The binder covered a mixed surface of strand edges, loops and short helices on a flavin reductase-like domain-containing protein from Flavobacteriales. That surface offered exposed backbone groups, aromatic side chains and charges of both signs. The binder, a 65-residue miniprotein, laid a long N-terminal loop across it, with two helices making further contact.

Target sequence: MSIDPKAFRNRCGDFATGVTIICSKDENNEVHGMTANGFMSVSLDPALIVVSIGKNQKTHGLIKAAGEYSVNILAESQMPVSNHFAGRPDPELNLEFGEVDNIPILKECISYFTAKVTAMHDEGDHTLFIGEVQAMDTVKEEAPLLFHAGRYNAIKEQS

Starting binder sequence: GKPKFELYNPDLFGYFDFEDLEEVAKELRKMAENYIKYYGLPEKDFEKYYEEYYKKAKEYYEKLQ

Modelled complex:
């Protein structure tokens, strides 16, 4: 590859994003979560979203097997949740999960989408999982957690 | 029970630089200690999870080479 992977990641980081937890159920019917910012809306009709999941992540196999996932948008106050589901666990973290039509969701989030996979596109070391939205709702109205330049950030209020 | 999670996801946090082994060991030890505390696992399981964290971090580092 002629593009340096570290440089590429850093340039992608210039594009500020929100932060999500991608949830699915594992082989024991227990909730599995993964922090991700590779989320995008795709279509209004039908209502489609996409998540980009690395092929070496456990979440990849779980979504492929279950054919479903949720996207749970994190609030500014939920940096510990983001760190935990990125593999930097917080032993004091106390979370609640719910279900919508047997798809797990994070109860303490801004908004969630539940989706059924309608297409999978293998792209290099990731798969794009196109999902048709089954349900969505706003759980709490709070400022979003942002990720920019390799760091968490927050919306700056304008006076 | 408690939810499961990805042991290591460099997409947000970047890769450990294995040229600074002291710093890598410090961070991976912290992650493994917190893992066993989160699930209430016995202290003897620390080495198992430290080795898993180390393996993941090294795999991602080697992709950069």
């Amino acid at each position: 590859m002629s593009i340096d992977p570290k440089a590429f990641r850093n340039r992608c980081g210039d594009f500020a994003t929100g932060v999500t937890i991608i949830c699915s159920k594992d082989e024991n019917n227990e909730v599995h979560g993964m922090t991700a910012n590779g989320f995008m809306s795709v279509s209004l009709d039908p209502a489609l979203i996409v998540v980009s999941i690395g092929k070496n992540q456990k979440t990849h196999g779980l979504i492929k097997a279950a054919g479903e996932y949720s996207v749970n948008i994190l609030a500014e106050s939920q940096m510990p949740v983001s760190n935990h589901f990125a593999g930097r666990p917080d032993p004091e973290l106390n979370l609640e999960f719910g279900e919508v039509d047997n798809i797990p969701i994070l109860k303490e989030c801004i908004s969630y989408f539940t989706a059924k996979v309608t297409a999978m596109h293998d792209e290099g070391d990731h798969t794009l999982f196109i999902g048709e939205v089954q349900a969505m709702d706003t759980v709490k109205e709070e400022a979003p957690l942002l990720f920019h330049a390799g760091r968490y950030n927050a919306i700056k209020e304008q006076s | 029970g408690k939810p499961k999670f990805e042991l290591y996801n460099p997409d947000l946090f970047g890769y450990f630089d294995f040229e600074d082994l002291e710093e890598v060991a410090k961070e991976l030890r912290k992650m493994a200690e917190n893992y066993i505390k989160y699930y209430g696992l016995p202290e003897k399981d620390f080495e198992k999870y430290y080795e898993e964290y180390y393996k993941k971090a090294k795999e991602y580092y080697e992709k950069l080479q």

All structures and outcomes described here are model predictions, and none was tested by experiment. Each trial made replacements in the reference, meaning the best binder so far, which was initially the starting design. Replacements were carried forward only when the variant became the new reference.

In trial 1, the effect of E6→K and F16→M on binding was predicted to be strongly negative. Binder E6 had hydrogen-bonded to target H32 and T59 and to the backbone of K58 and T59, whereas F16 had only brushed target R88. The variant could not be placed reliably, so its contacts were unknown. Lysine cannot accept hydrogen bonds as glutamate does, making it the likelier culprit, though the two replacements were not separated.

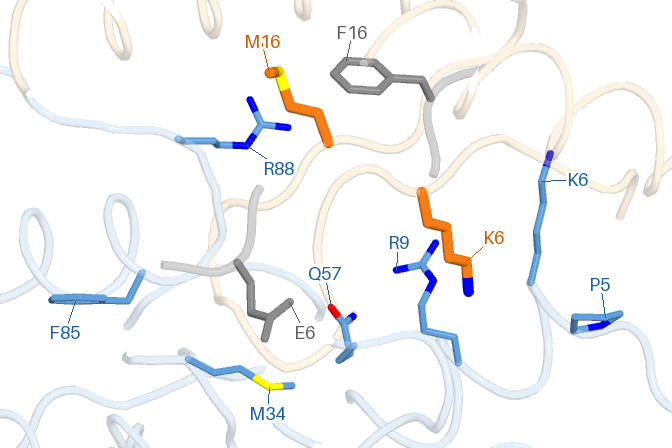
E6→K and F16→M laid onto the earlier design's pose near target R9, M34, Q57 and R88, with old side chains gray, new ones orange and target residues blue. Dashes in these pictures mark polar contacts in a single prediction; some don't hold up in repeat predictions, and the text doesn't count them.

The variant in trial 2, N9→F with K63→E, was expected to bind far less strongly. Binder N9 had hydrogen-bonded to the backbone of target T35 and rested against A86, while K63 was peripheral. Again the model found no dependable binding position. A bulky ring with no polar groups plausibly could not stand in for the small amide.

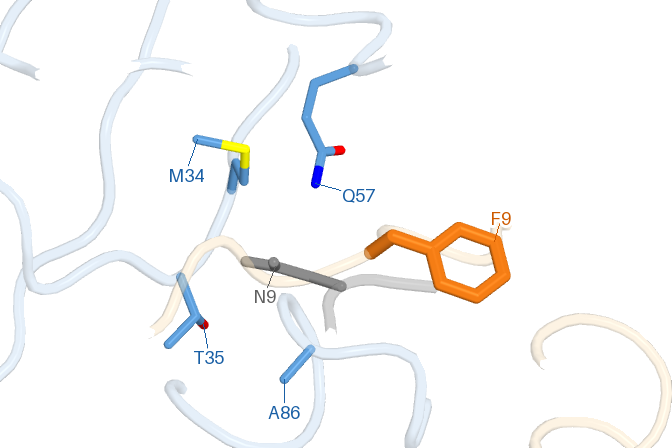
N9→F beside target M34, T35, Q57 and A86.

Trial 3 set E6→N and L7→P against the reference, and the pair was predicted to underperform it. Asparagine made a hydrogen bond to target Q57 but gave up the glutamate's bonds to H32, K58 and T59, perhaps because it is shorter and uncharged. Proline, like leucine, only grazed target G87, although it may also have constrained the loop.

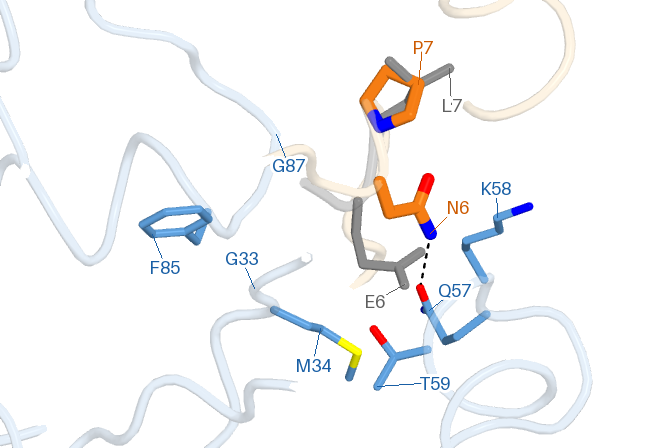
E6→N and L7→P near target M34, Q57, K58, T59 and G87.

In trial 4, Y8→F and Y15→L had a strongly positive predicted effect on binding. Binder Y15 had scarcely reached target R9, but L15 packed against target F147 and Y152 and hydrogen-bonded through its backbone to R88. Position 8 stayed at the margin of the interface. Binder N9 also gained a bond to the backbone of target F85, while D11 lost one to target H126. Seating leucine against aromatic rings seemed the likeliest benefit, though neither replacement was tried alone. Both entered the new reference.

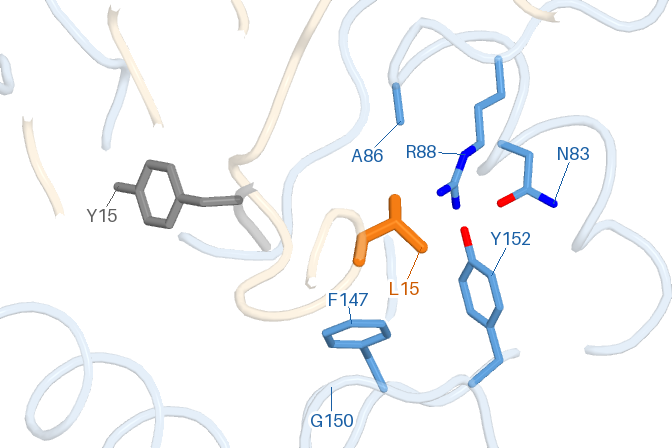
Y15→L near target R88, F147 and Y152, with the old binder laid onto the new pose.

The F13→H variant of trial 5 was expected to bind more strongly. In the reference, binder F13 now lay against target R9 and C12, and histidine kept only the R9 contact. Elsewhere, binder K63 gained a salt bridge to target D125, and L15 lost its bond to target R88. A smaller, more polar ring may have suited this spot, although the contacts gave no clear explanation. This variant became the reference.

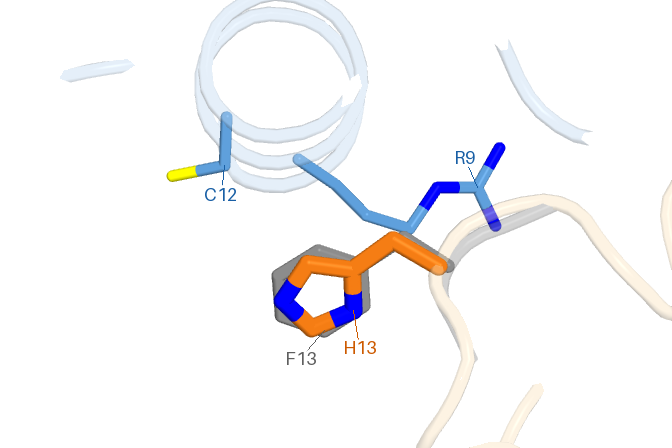
F13→H beside target R9 and C12.

In trial 6, F8→L with K56→R was predicted to fall far short of the reference. Position 8 only skimmed target A86 and G87 before and after, and position 56 remained barely in touch with target N56. The losses lay nearby: binder N9 lost its bond to the backbone of target F85, and D11 left target M34 and A36. Gains elsewhere, including a salt bridge from binder E19 to target K6, did not compensate. The ring at position 8 may have helped shape the loop.

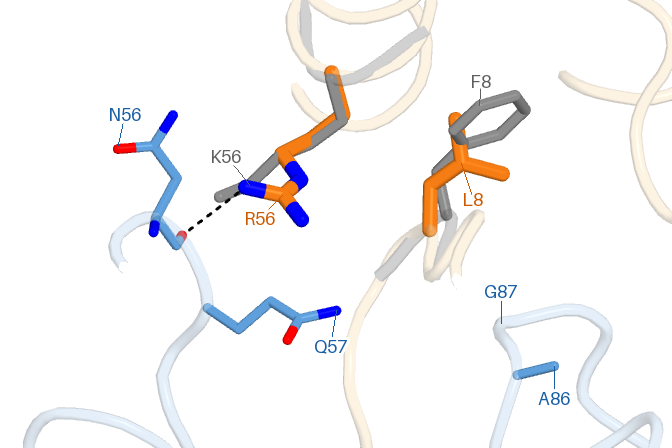
F8→L and K56→R near target N56, Q57, A86 and G87.

The modelled effect of L28→A and I36→L in trial 7 was positive. Both positions lay in the binder's first helix, and neither had lasting contact with the target before or after. Yet the backbones of binder F8 and L15 gained hydrogen bonds to target Q57 and R88 respectively, while some packing was lost, including that of binder M31 on R88. Altered packing within the binder may have repositioned the loop. Both replacements were carried into the new reference.

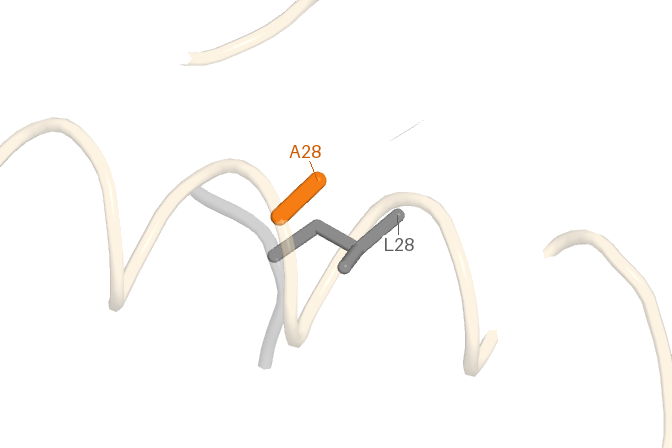
L28→A, with no target residue close enough to be drawn.

The G14→L variant in trial 8 was expected to bind much less strongly. Glycine had hardly touched the target, whereas leucine packed against target R9, A149 and G150. However, binder F8 lost its bond to target Q57, and D11 lost its hold on target A36 and N37. Glycine permits tight turns and takes little room, so the added side chain probably pushed the loop out of place.

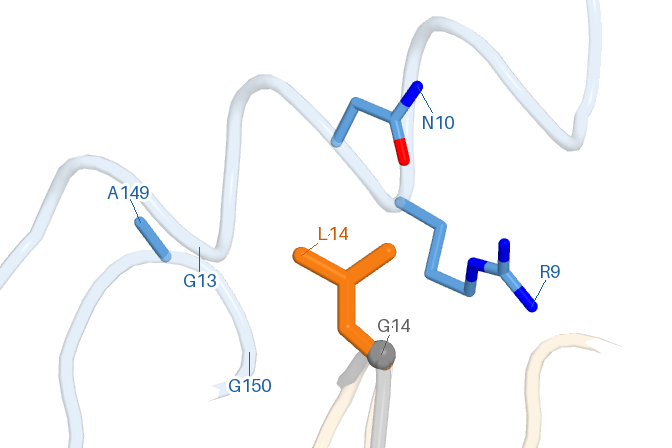
G14→L near target R9, A149 and G150.

Measured against the reference in the model, E6→D and L7→F in trial 9 underperformed it by a wide margin. Aspartate kept the charge and the hydrogen bonds to target H32 and T59, but lost the packing on M34 and the bond to the T59 backbone. F7 made only glancing contact. Reach may therefore matter as well as charge at position 6, although the phenylalanine could have shared the blame.

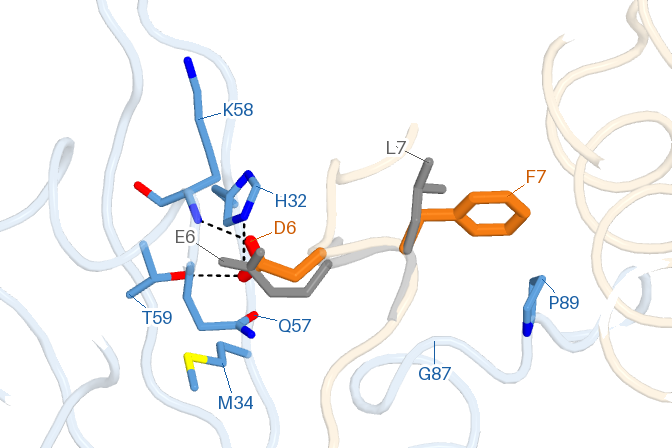
E6→D and L7→F near target H32, M34, K58, T59 and P89.

In trial 10, the effect of Y35→V on binding was predicted to be negative. Both side chains, on the binder's first helix, only brushed target P89, so the contacts did not explain the result. Valine is smaller and less favorable in helices, and it may have weakened the binder's own structure.

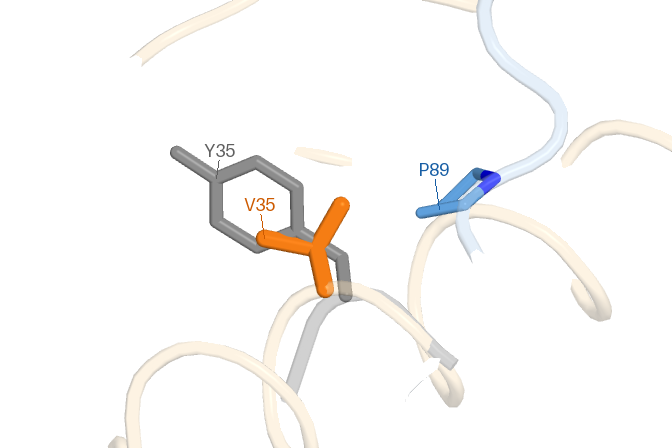
Y35→V beside target P89.

The variant in trial 11, L7→K with F16→Y, was expected to bind far more weakly. Position 7 remained marginal. Tyrosine kept the packing on target R88 and gained a hydrogen bond to the A86 backbone, but the bond from the backbone of binder F16 to target R9 disappeared. Binder F8 also lost its bond to target Q57. Either replacement may have shifted the loop at a cost greater than the new bond's worth.

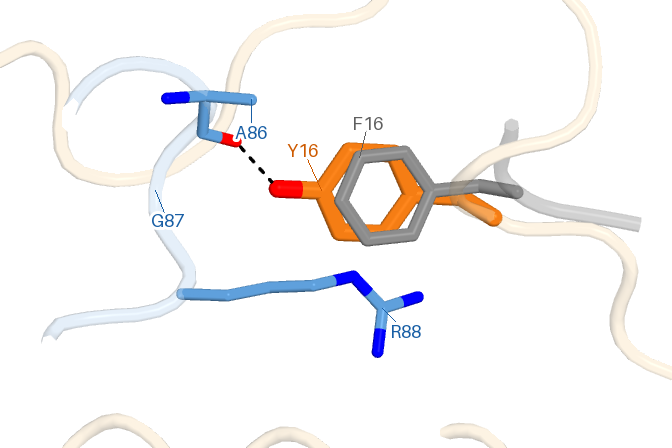
F16→Y near target A86, G87 and R88.

Trial 12 combined E6→F and Y60→D, which were predicted to trail the reference badly. Phenylalanine packed against target H32, K58 and L62 but made none of the glutamate's hydrogen bonds. On the binder's second helix, Y60 had hydrogen-bonded to target R9, whereas aspartate made no stable contact, presumably being too short despite its complementary charge. Both replacements removed polar links, so either could have been responsible.

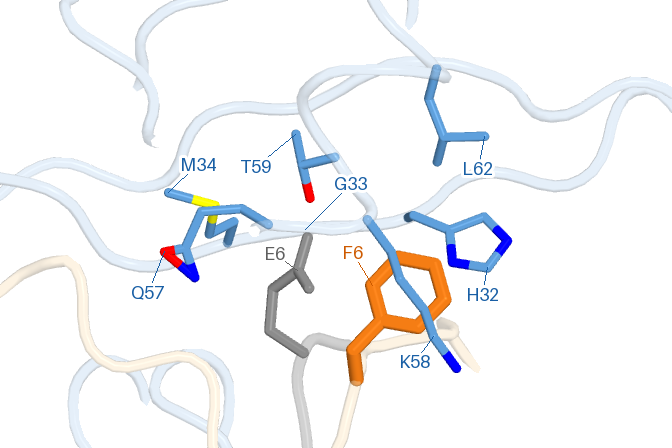
E6→F near target H32, K58, T59 and L62.

In trial 13, L12→N and D17→K had a negative predicted effect on binding. Binder L12 had nestled among target T35, A36, N37, F147 and Y152, while asparagine barely reached N37. Binder D17 had formed salt bridges with target K6 and R9, which lysine could not keep. Lost hydrophobic packing and a positive charge near a basic patch were both plausible causes.

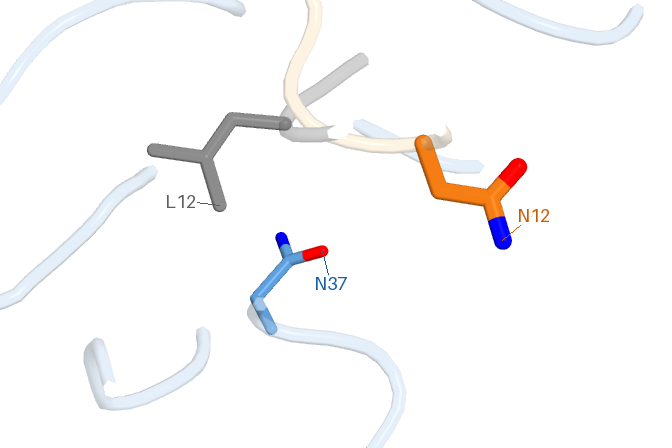
L12→N beside target N37, with the old binder laid onto the new pose.

The H13→F and M31→Y variant of trial 14 was expected to bind less strongly. Local contacts were unchanged, with position 13 on target R9 and C12 and position 31 on target P89. Binder D11, however, traded target A36 and N37 for a hydrogen bond to H126. The result agreed with the preference for histidine in trial 5, though Y31 may have contributed.

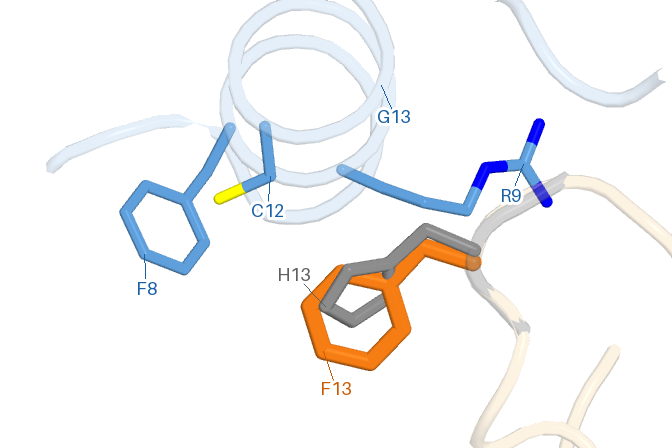
H13→F near target R9, C12 and G13.

In trial 15, L12→F was computed to perform far below the reference. The ring kept most of leucine's neighbors and reached target V19, but left A36. Binder F8 and N9 lost hydrogen bonds to target Q57 and F85 respectively. Together with trial 13, this suggested a hydrophobic pocket of limited size, where a larger side chain displaces the surrounding loop.

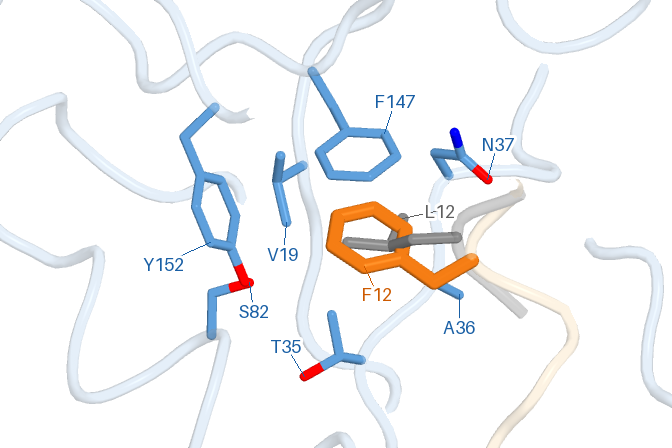
L12→F among target V19, T35, A36, N37, F147 and Y152.

The predicted effect of E6→L and L7→F in trial 16 was strongly negative. Leucine preserved the glutamate's packing on target M34, Q57 and K58 but none of its hydrogen bonds, and F7 again hardly met the target. Filling the space at position 6 was apparently not enough, although F7 once more confounded the comparison.

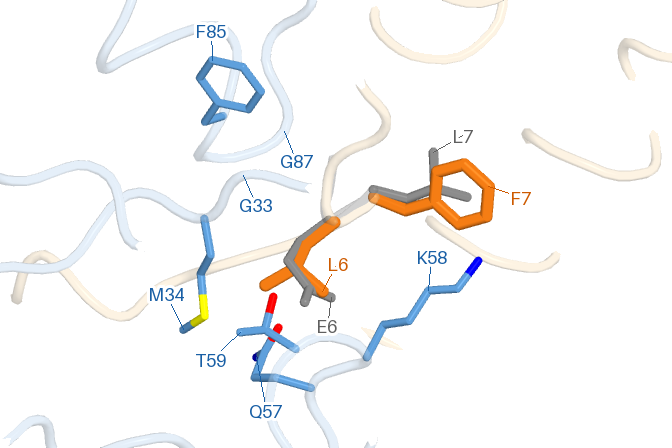
E6→L and L7→F near target M34, Q57, K58, T59 and G87.

The variant in trial 17, L15→W with F16→Y, was expected to bind less strongly. Tryptophan packed against target A86, R88 and F147, but lost the contact with Y152 and the backbone bond to R88. Y16 stayed on R88 and again lacked the bond to target R9. Like the original tyrosine, a large ring at position 15 may have fitted less well than leucine, though its effect was not isolated.

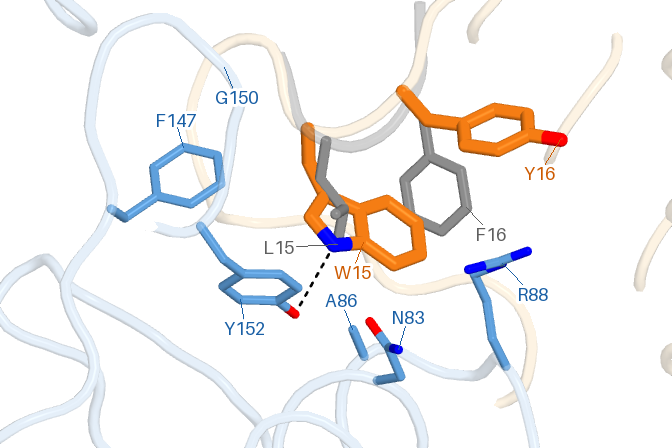
L15→W and F16→Y near target A86, R88, F147 and Y152.

In trial 18, E6→R with E27→K was predicted to rank far behind the reference. Binder E6 had made its hydrogen bonds beside target K58, and E27 had formed a salt bridge with target R88. No trustworthy complex emerged for the variant. Both replacements put positive charge where an acid had faced a basic residue, so repulsion was a reasonable guess.

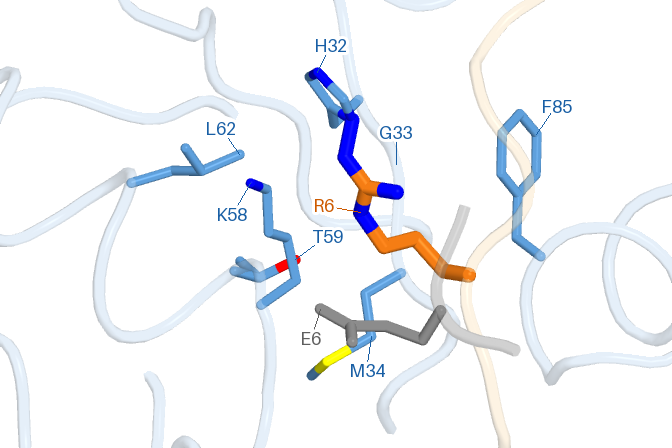
E6→R near target H32, M34, K58 and T59.

The best design overall was the reference established in trial 7, carrying Y8→F, F13→H, Y15→L, L28→A and I36→L. It was predicted to bind far better than the starting design, and its interface was modelled with confidence.

Final binder sequence: GKPKFELFNPDLHGLFDFEDLEEVAKEARKMAENYLKYYGLPEKDFEKYYEEYYKKAKEYYEKLQ

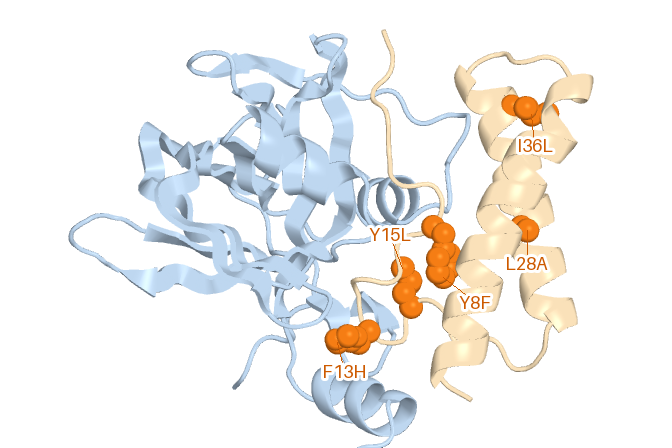
The whole final complex, with the target pale blue, the binder pale orange and the side chains that differ from the start as orange spheres.

For this target, the predictions favored a precisely fitted N-terminal loop. Binder position 6 appeared to need glutamate, long enough to hydrogen-bond to target H32, K58 and T59. Every variant that changed it fared worse, though each carried a second replacement. The model also preferred a small amide at 9 for the target's backbone, leucines at 12 and 15 against target F147 and Y152, histidine at 13, glycine at 14, and phenylalanines at 8 and 16.

Around that loop, the favored design kept acids at binder position 17, facing target K6 and R9, and at 27, facing R88, along with tyrosine at 60 for R9. Binder P3, K4 and F5 lay along target E30 to G33 and the region around F85, while N34, K37 and Y38 covered target P89 and P91, but these positions were never varied. The predictions argued against positive charge near the target's basic residues, extra bulk at 12 and 14, and valine in place of Y35. New contacts tended not to help when they came at the expense of the loop's existing hydrogen bonds.